Antibody Fv mutations against the PRC barrel domain of RimM

The target is the PRC barrel domain of the ribosome maturation factor RimM from Hyphomonas neptunium, and the binder is an antibody Fv, its VH and VL each numbered sequentially.

Target sequence: EDEFYFEDLIGMPVYTVGEEPEARVRAVQNFGSGDLLEIEIPGAPATIYVPLTRADVPVIDMAAHRIVIPELSLW

Starting binder, the first template: VH: EVQLLESGGRLVQPGGSLTLSCAASGFTLSDNGMSWLRQAPGKGLEWVSGINWYRGSTYYAASVKGRFTISRDNSKNTLYLQMNSLTADDTAVYYCAKKSVGETVQSGFEYWGQGTLVTVSS VL: DIQMTQSPSTLSASVGDRVNITCRASQSVIIFLAWYQQKPGKAPKFLMYKASDLHTGVPSRFSGSGSGTEFTLTISSLQPDDFATYYCQHTYKKTFTFGQGTKVEIK

Predicted complex (target, then binder):
């Protein structure tokens, strides 16, 4: 879609299927195998790393302030 | 001190059913990722089923999906595995395990019980 | 599901040897790989996560490396306590499959 800087993703709300955000982006990380979103979910004991790919993050809408990650339970 | 104690393993006929229990102490079960794993005699480890902190979502290995149900009773801090339609391939020591609480939930299983033996034989 | 394949299946070694165990994934698990040690009649012991991060209390002779689809557990100088079976497991996302195991035996 539109170009964005990774810093602009930090703090963005994360959705699955509903109208309510279920999480937020805490950071963008890279451990040598590609970029990852570090996702903070309320109530979780720790964060989840999700690959920043169209397969795992099909929607990044900067204008709507909305990121969609359909499968948040990647434990 | 985290402790996990499995119980309920016994001899069952093929096609039978069995419920395993895992009593947890030293942590709140519902705040953590929990799984059942198994090891057939002389074989390797196999992940069977998990339940996580996120909405209590449940997950199953293909080999048990539709036959096994993981659940928990938060008031008893106890994890369960309901096993139906058992076959000889389900014979194993079953372990209850808690995921590590580190910087990410994508970690391994830090705490394991001592296991309970399920034998499926006619 | 992501399949994990370990090699070798069995490894004979002496105290003091450097030991390497390989784990391959059928698709990338990035760095989300754990290692376990298991002795007969005991539950597995957690060794390592994120491919290379040692769990608390694990001796520094254990190290891990790799990313993507290929990972290695190394024991730099094998000790008597290290004769055991070792398992890898991906921790990337659900259906957390294990390798078949590598038994490290006394030569």
């Amino acid at each position: 879609e539109d170009e964005f800087y990774f810093e602009d993703l930090i703090g963005m709300p994360v959705y699955t299927v509903g109208e309510e955000p279920e999480a937020r982006v805490r950071a963008v990380q890279n451990f040598g195998s590609g970029d990852l979103l570090e996702i903070e979910i309320p109530g979780a004991p720790a964060t989840i790393y999700v690959p920043l790919t169209r397969a795992d993050v099909p929607v990044i809408d900067m204008a709507a302030h909305r990121i969609v990650i359909p499968e948040l339970s990647l434990w | 001190e985290v402790q996990l104690l499995e119980s309920g393993g016994r001899l069952v006929q093929p096609g039978g059913s069995l419920t395993l229990s895992c009593a947890a102490s030293g942590f709140t079960l519902s705040d953590n990722g929990m799984s059942w794993l198994r090891q057939a005699p002389g074989k390797g480890l196999e992940w069977v089923s998990g339940i996580n902190w996120y909405r209590g979502s449940t997950y199953y290995a293909a080999s048990v999906k539709g036959r096994f149900t993981i659940s928990r009773d938060n008031s008893k801090n106890t994890l369960y595995l309901q096993m139906n339609s058992l076959t000889a391939d389900d014979t194993a020591v079953y372990y209850c395990a808690k995921k590590s609480v580190g910087e990410t939930v994508q970690s391994g299983f830090e705490y394991w019980g001592q296991g309970t033996l399920v034998t499926v034989s006619s | 599901d992501i399949q994990m394949t370990q090699s070798p299946s069995t490894l004979s070694a002496s105290v003091g040897d450097r030991v390497n165990i390989t784990c391959r994934a059928s698709q990338s698990v990035i760095i989300f790989l754990a290692w376990y040690q298991q002795k007969p009649g005991k539950a597995p012991k957690f060794l390592m996560y994120k491919a290379s991060d040692l769990h608390t209390g694990v001796p520094s002779r254990f190290s891990g490396s790799g990313s993507g689809t290929e990972f290695t557990l190394t024991i730099s100088s094998l000790q008597p306590d290290d004769f055991a079976t070792y398992y890898c497991q991906h921790t990337y996302k659900k259906t957390f499959t294990f390798g078949q195991g590598t038994k490290v035996e006394i030569k």

Every structure and every effect described here was computed, and no experiment has yet tested any of them.

Trial 1. The first candidate carried VH W53F/VL F96H. In CDR-H2, W53 lay against target I41, A44, P45 and I48; in CDR-L3, F96 made no lasting contact with the target. Predicted binding, given W53F/F96H, stayed about level, so the template was kept. F53 still covered A44, P45 and I48 but let go of I41, and H96 remained out of contact. Phenylalanine is also aromatic and nonpolar, which probably explains why so little changed.

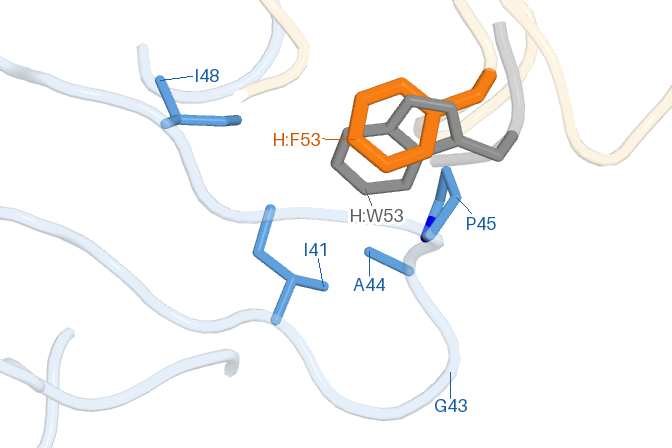
Close-up of VH W53F, with the old side chain in gray, the new one in orange and target residues I41, G43, A44, P45 and I48 in blue. Here and below, any dashes link polar atoms that lie close in one sampled model; only those that persist from model to model count as bonds in the text.

Trial 2. The next candidate joined VH G50S to VL K94R. G50, in CDR-H2, did not touch the target, and K94, in CDR-L3, only grazed W75. G50S/K94R against the target: no clear effect, by prediction. The template stayed as it was. S50 found no contact either, while R94 rested on L74 and paired with it backbone to backbone. Meanwhile VH W53 lost I48, a possible offset to that gain.

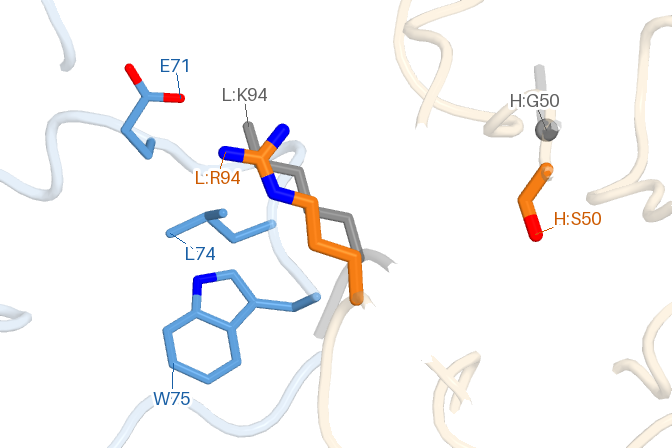
Close-up of VL K94R and VH G50S with target residues E71, L74 and W75.

Trial 3. Here the mutations were VH Y54F/G102F. Y54, in CDR-H2, hydrogen-bonded to target E22 and lay on I41, L72 and S73. G102, in CDR-H3, lightly touched P45 and A46. Following Y54F/G102F, the modelled complex showed essentially unchanged binding, and the template stood. F54 gave up the hydrogen bond but kept all three packing contacts; F102 touched nothing steadily. The ring at 54 may therefore matter more than its hydroxyl, although G102F could have masked a small loss.

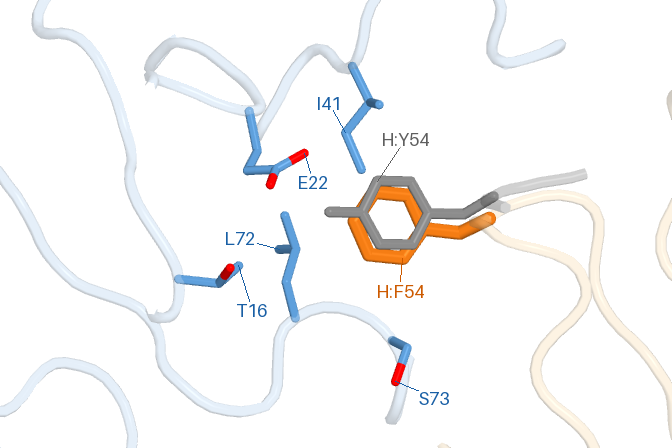
Close-up of VH Y54F with target residues T16, E22, I41, L72 and S73.

Trial 4. Both mutations of this candidate, F32E/K50F, were in VL. F32, in CDR-L1, covered target L36 and Y49, and K50, in CDR-L2, brushed F31. Of the two, the template and the F32E/K50F variant, the better predicted binder was the template, by a wide margin, and it was retained. The model could not place the variant reliably, so its new contacts cannot be read. A likely reason is that E32 put a negative charge where a nonpolar ring had met L36 and Y49, but K50F was not tested separately.

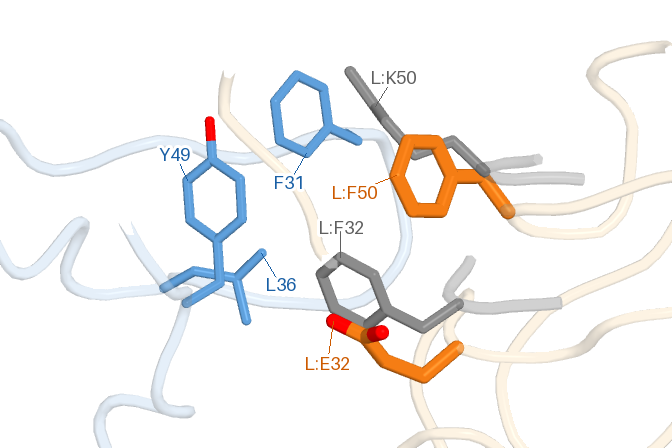
Close-up of VL F32E and K50F with target residues F31, L36 and Y49.

Trial 5. VH G102S was paired with VL Y92N. G102 had only its slight contact with P45 and A46, while Y92, in CDR-L3, lay on target P51. Predicted binding, given G102S/Y92N, stayed about level, and the template was not replaced. S102 made no steady contact and N92 merely skimmed W75. VL K93 gained a salt bridge with D56, while VH Y54 lost L72 and VH V105 lost P45. These gains and losses may have roughly cancelled.

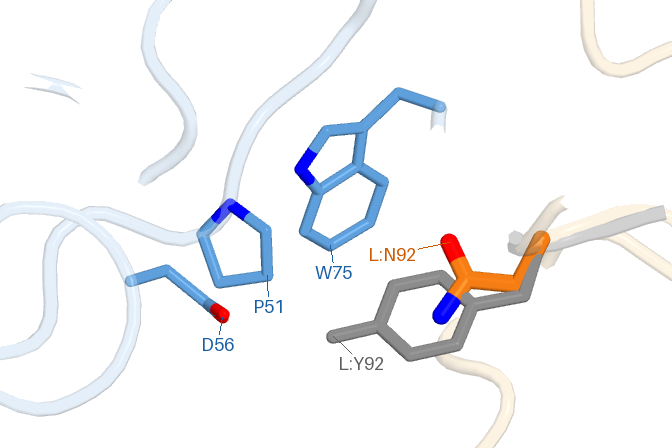
Close-up of VL Y92N with target residues P51, D56 and W75.

Trial 6. This candidate combined VH E103D with VL F96T. The backbone of E103, in CDR-H3, hydrogen-bonded to target T47; F96 was still clear of the target. E103D/F96T against the target: no appreciable effect, as modelled. The template carried on. D103 kept the bond to T47, as might be expected when a side chain changes but the backbone remains, and T96 touched nothing.

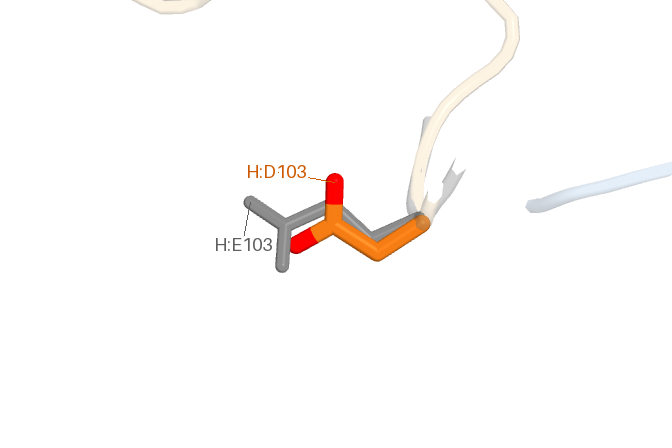
Close-up of VH E103D, with no target residue close enough to be drawn.

Trial 7. Two VL mutations came together, I30Y/K93R. I30, in CDR-L1, lay on target S33 and L36; K93, in CDR-L3, had only light contact with D56, L74 and W75. Following I30Y/K93R, the complex showed improved predicted binding, and both mutations entered the template. Y30 reached S33, G34, L36 and P51, while R93 formed a salt bridge with D56 and lay on W75. A larger aromatic surface and a positive charge facing an acidic residue both fit the gain, but the pair does not show which counted more.

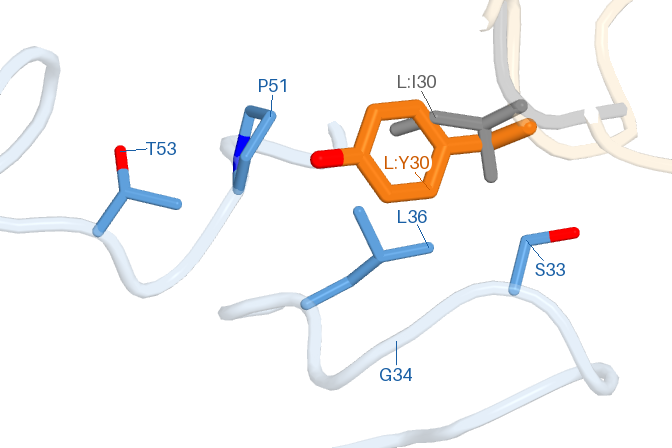
Close-up of VL I30Y with target residues S33, G34, L36, P51 and T53.

Trial 8. VH E103D returned, this time with VL I31R. E103 again held T47 through its backbone, and I31, in CDR-L1, lay against target F31. Of the two, the template and the E103D/I31R variant, the better binder was predicted to be the template, which stayed in place. D103 kept its bond and R31 still covered F31, so the listed contacts do not explain the loss. E103D had made no clear difference in trial 6, so suspicion leans toward the charge brought to a nonpolar contact by I31R.

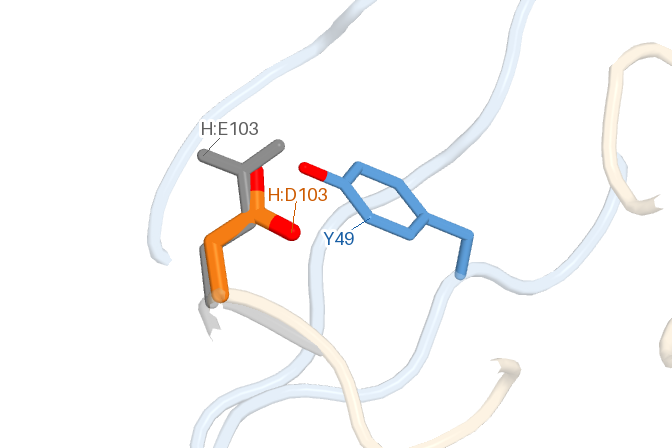
Close-up of VH E103D with target residue Y49.

Trial 9. The VH pair W53Y/S57N changed two CDR-H2 positions. In the current template W53 lay on target I41, A44 and P45, and S57 just touched S73. Predicted binding, given W53Y/S57N, stayed about level, and the template was unchanged. Y53 kept A44 and P45 but lost I41, while N57 gained a hydrogen bond to S73 and packed against it. The new polar contact may have done no more than balance the lost nonpolar one.

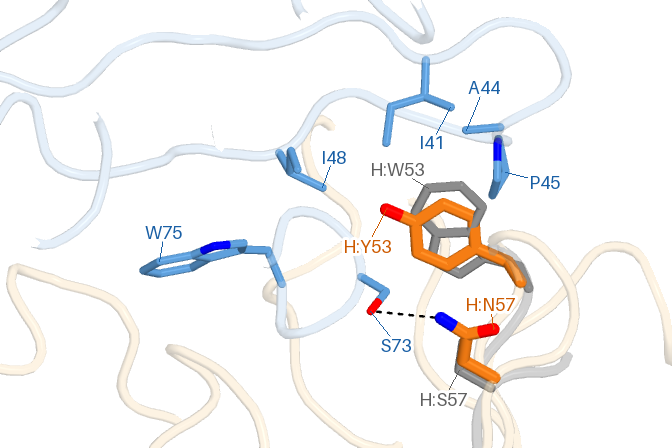
Close-up of VH W53Y and S57N with target residues I41, A44, P45, I48, S73 and W75.

Trial 10. VH W53D was joined to VL Y92Q. W53 had the same three contacts as before, and Y92 lay on target P51 and W75. W53D/Y92Q against the target: favorable, by prediction. Both mutations passed into the template. D53 made no steady contact, whereas the backbone of Q92 hydrogen-bonded to W75. VH E103 also gained a backbone-to-backbone bond with T47, but V101 lost P45 and V105 lost A46. With so much packing gone, the contacts do not account for the gain.

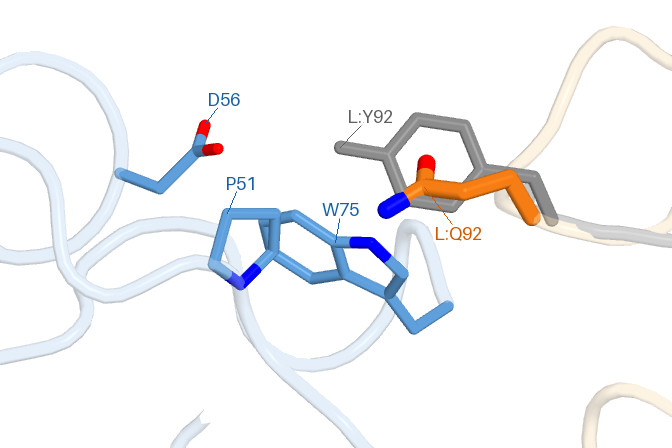
Close-up of VL Y92Q with target residues P51, D56 and W75.

Trial 11. The VL mutations R93K/K94P sat side by side in CDR-L3. R93 bridged target D56 and lay on W75; K94 packed on L74 and W75 and hydrogen-bonded to both. Following R93K/K94P, the complex showed roughly unchanged predicted binding, so neither mutation was adopted. K93 kept the salt bridge and the W75 contact, as its like charge would suggest. P94 kept only W75, and Q92 lost its bond to that residue, while VH S57 and Y59 gained hydrogen bonds to the backbones of S73 and L74.

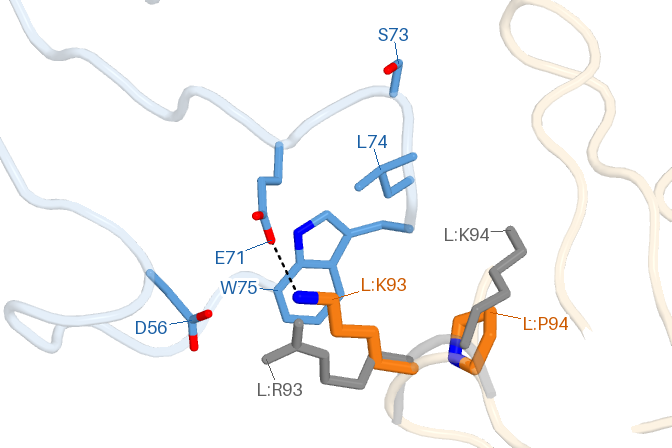
Close-up of VL R93K and K94P with target residues D56, E71, S73, L74 and W75.

Trial 12. VL K94P reappeared, now beside VH Y59S. Y59, in CDR-H2, hydrogen-bonded to target S73 and lay on L74; K94 had the contacts described in trial 11. Of the two, the template and the Y59S/K94P variant, the better predicted binder was the variant, and it became the template. S59 touched nothing steadily and P94 kept W75. VH S57 took up a hydrogen bond to the backbone of S73 and packed on L74. That replaced part of what Y59 had supplied, but does not explain a net gain.

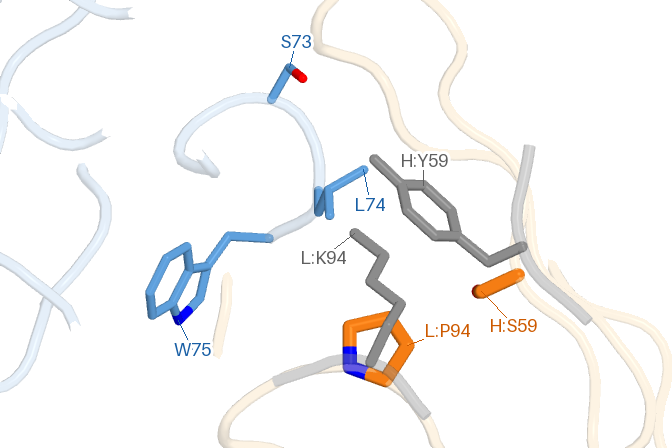
Close-up of VL K94P and VH Y59S with target residues S73, L74 and W75.

Trial 13. VH Y54N was combined with VL Y30L. Y54 still bonded to E22 and lay on I41, L72 and S73; Y30 covered S33, G34, L36 and P51. Predicted binding, given Y54N/Y30L, dropped sharply, and the template was kept. N54 held none of its predecessor's contacts, L30 kept only S33 and P51, and VH N52 lost a hydrogen bond to the backbone of W75. Losing two aromatic rings at once is a plausible cause, with the shares unresolved.

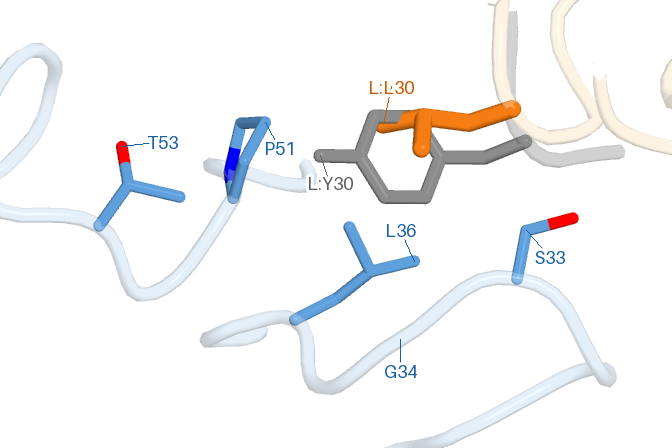
Close-up of VL Y30L with target residues S33, G34, L36, P51 and T53.

Trial 14. The VH mutations were R55N/Q106I. R55, in CDR-H2, formed a salt bridge with target E22; Q106, in CDR-H3, hydrogen-bonded to the backbone of Y49 and packed on it. R55N/Q106I against the target: strongly unfavorable, as computed. The template remained. N55 only skimmed S73, I106 kept the packing without the hydrogen bond, and VH Y54 lost its bond to E22. Neutral asparagine cannot form arginine's salt bridge, a probable part of the loss.

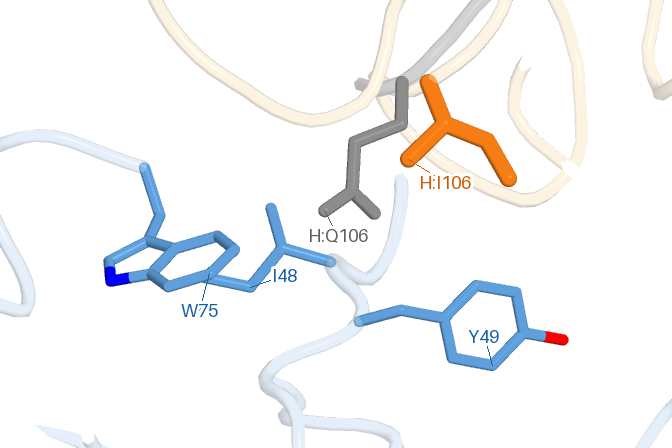
Close-up of VH Q106I with target residues I48, Y49 and W75.

Trial 15. VH Y54A came with VL Y30F, replacing the same two tyrosines as in trial 13. Following Y54A/Y30F, the complex showed impaired predicted binding, and the template was retained. A54 made no steady contact, while F30 kept S33, L36 and P51 and lost only G34. VH N52 and S57 also lost hydrogen bonds to the target's backbone. Since F30 preserved most of its packing, the missing ring at 54 is the likelier cause, though not an isolated one.

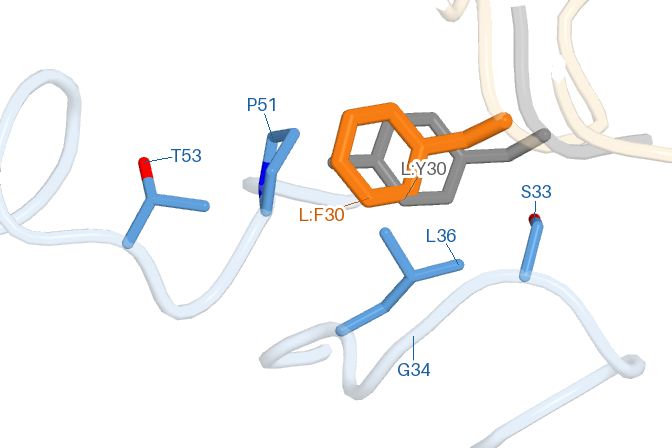
Close-up of VL Y30F with target residues S33, G34, L36, P51 and T53.

Trial 16. The VL mutations were F32W/R93T. F32 covered target L36 and Y49; R93 bridged both D56 and E71 and lay on W75. Of the two, the template and the F32W/R93T variant, the better binder was predicted to be the template, by a wide margin. W32 exchanged L36 for F31 and kept Y49, while T93 kept only W75. Neutral threonine cannot form salt bridges, which probably contributed.

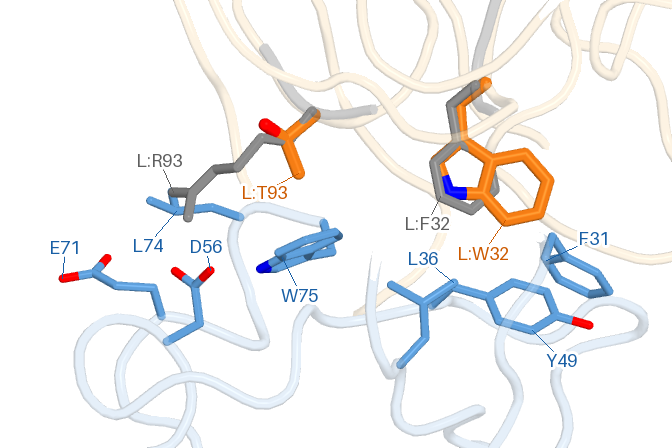
Close-up of VL R93T and F32W with target residues F31, L36, Y49, D56, E71, L74 and W75.

The template from trial 12 was therefore the overall best, carrying VH W53D/Y59S and VL I30Y/Y92Q/R93/P94, the last two in place of lysines. Its predicted binding was far better than the starting binder's.

Final binder: VH: EVQLLESGGRLVQPGGSLTLSCAASGFTLSDNGMSWLRQAPGKGLEWVSGINDYRGSTSYAASVKGRFTISRDNSKNTLYLQMNSLTADDTAVYYCAKKSVGETVQSGFEYWGQGTLVTVSS VL: DIQMTQSPSTLSASVGDRVNITCRASQSVYIFLAWYQQKPGKAPKFLMYKASDLHTGVPSRFSGSGSGTEFTLTISSLQPDDFATYYCQHTQRPTFTFGQGTKVEIK

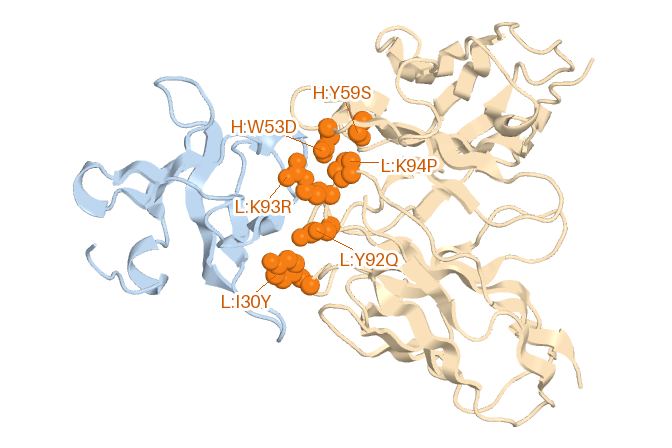
The whole final complex, with the target in pale blue, the binder in pale orange and the side chains that differ from the start as orange spheres.

What this target wants from a binder

The predictions favored an aromatic ring at VH 54, against target I41, L72 and S73: phenylalanine was tolerated, while asparagine and alanine appeared only in weaker pairs. They also favored arginine at VH 55, facing E22, and glutamine at VH 106, bonded to the backbone of Y49, though these two were lost together and cannot be ranked. The backbone around VH 103 served T47, and E103D preserved that bond.

On VL, the predictions favored tyrosine at 30 over S33, G34, L36 and P51, phenylalanine at 32 over L36 and Y49, and a positive charge at 93 near D56 and E71, where lysine also served. Isoleucine at 31 suited F31. VH D53 and S59 and VL Q92 and P94 belonged to improved pairs, but their separate value is unknown.

What to avoid, on these predictions, is losing the ring at VH 54, placing a negative charge at VL 32, or removing the positive charge at VL 93. The last two rest on paired mutations and remain tentative. VH 50, VH 102 and VL 96 had little or no target contact, and changing them brought no clear benefit.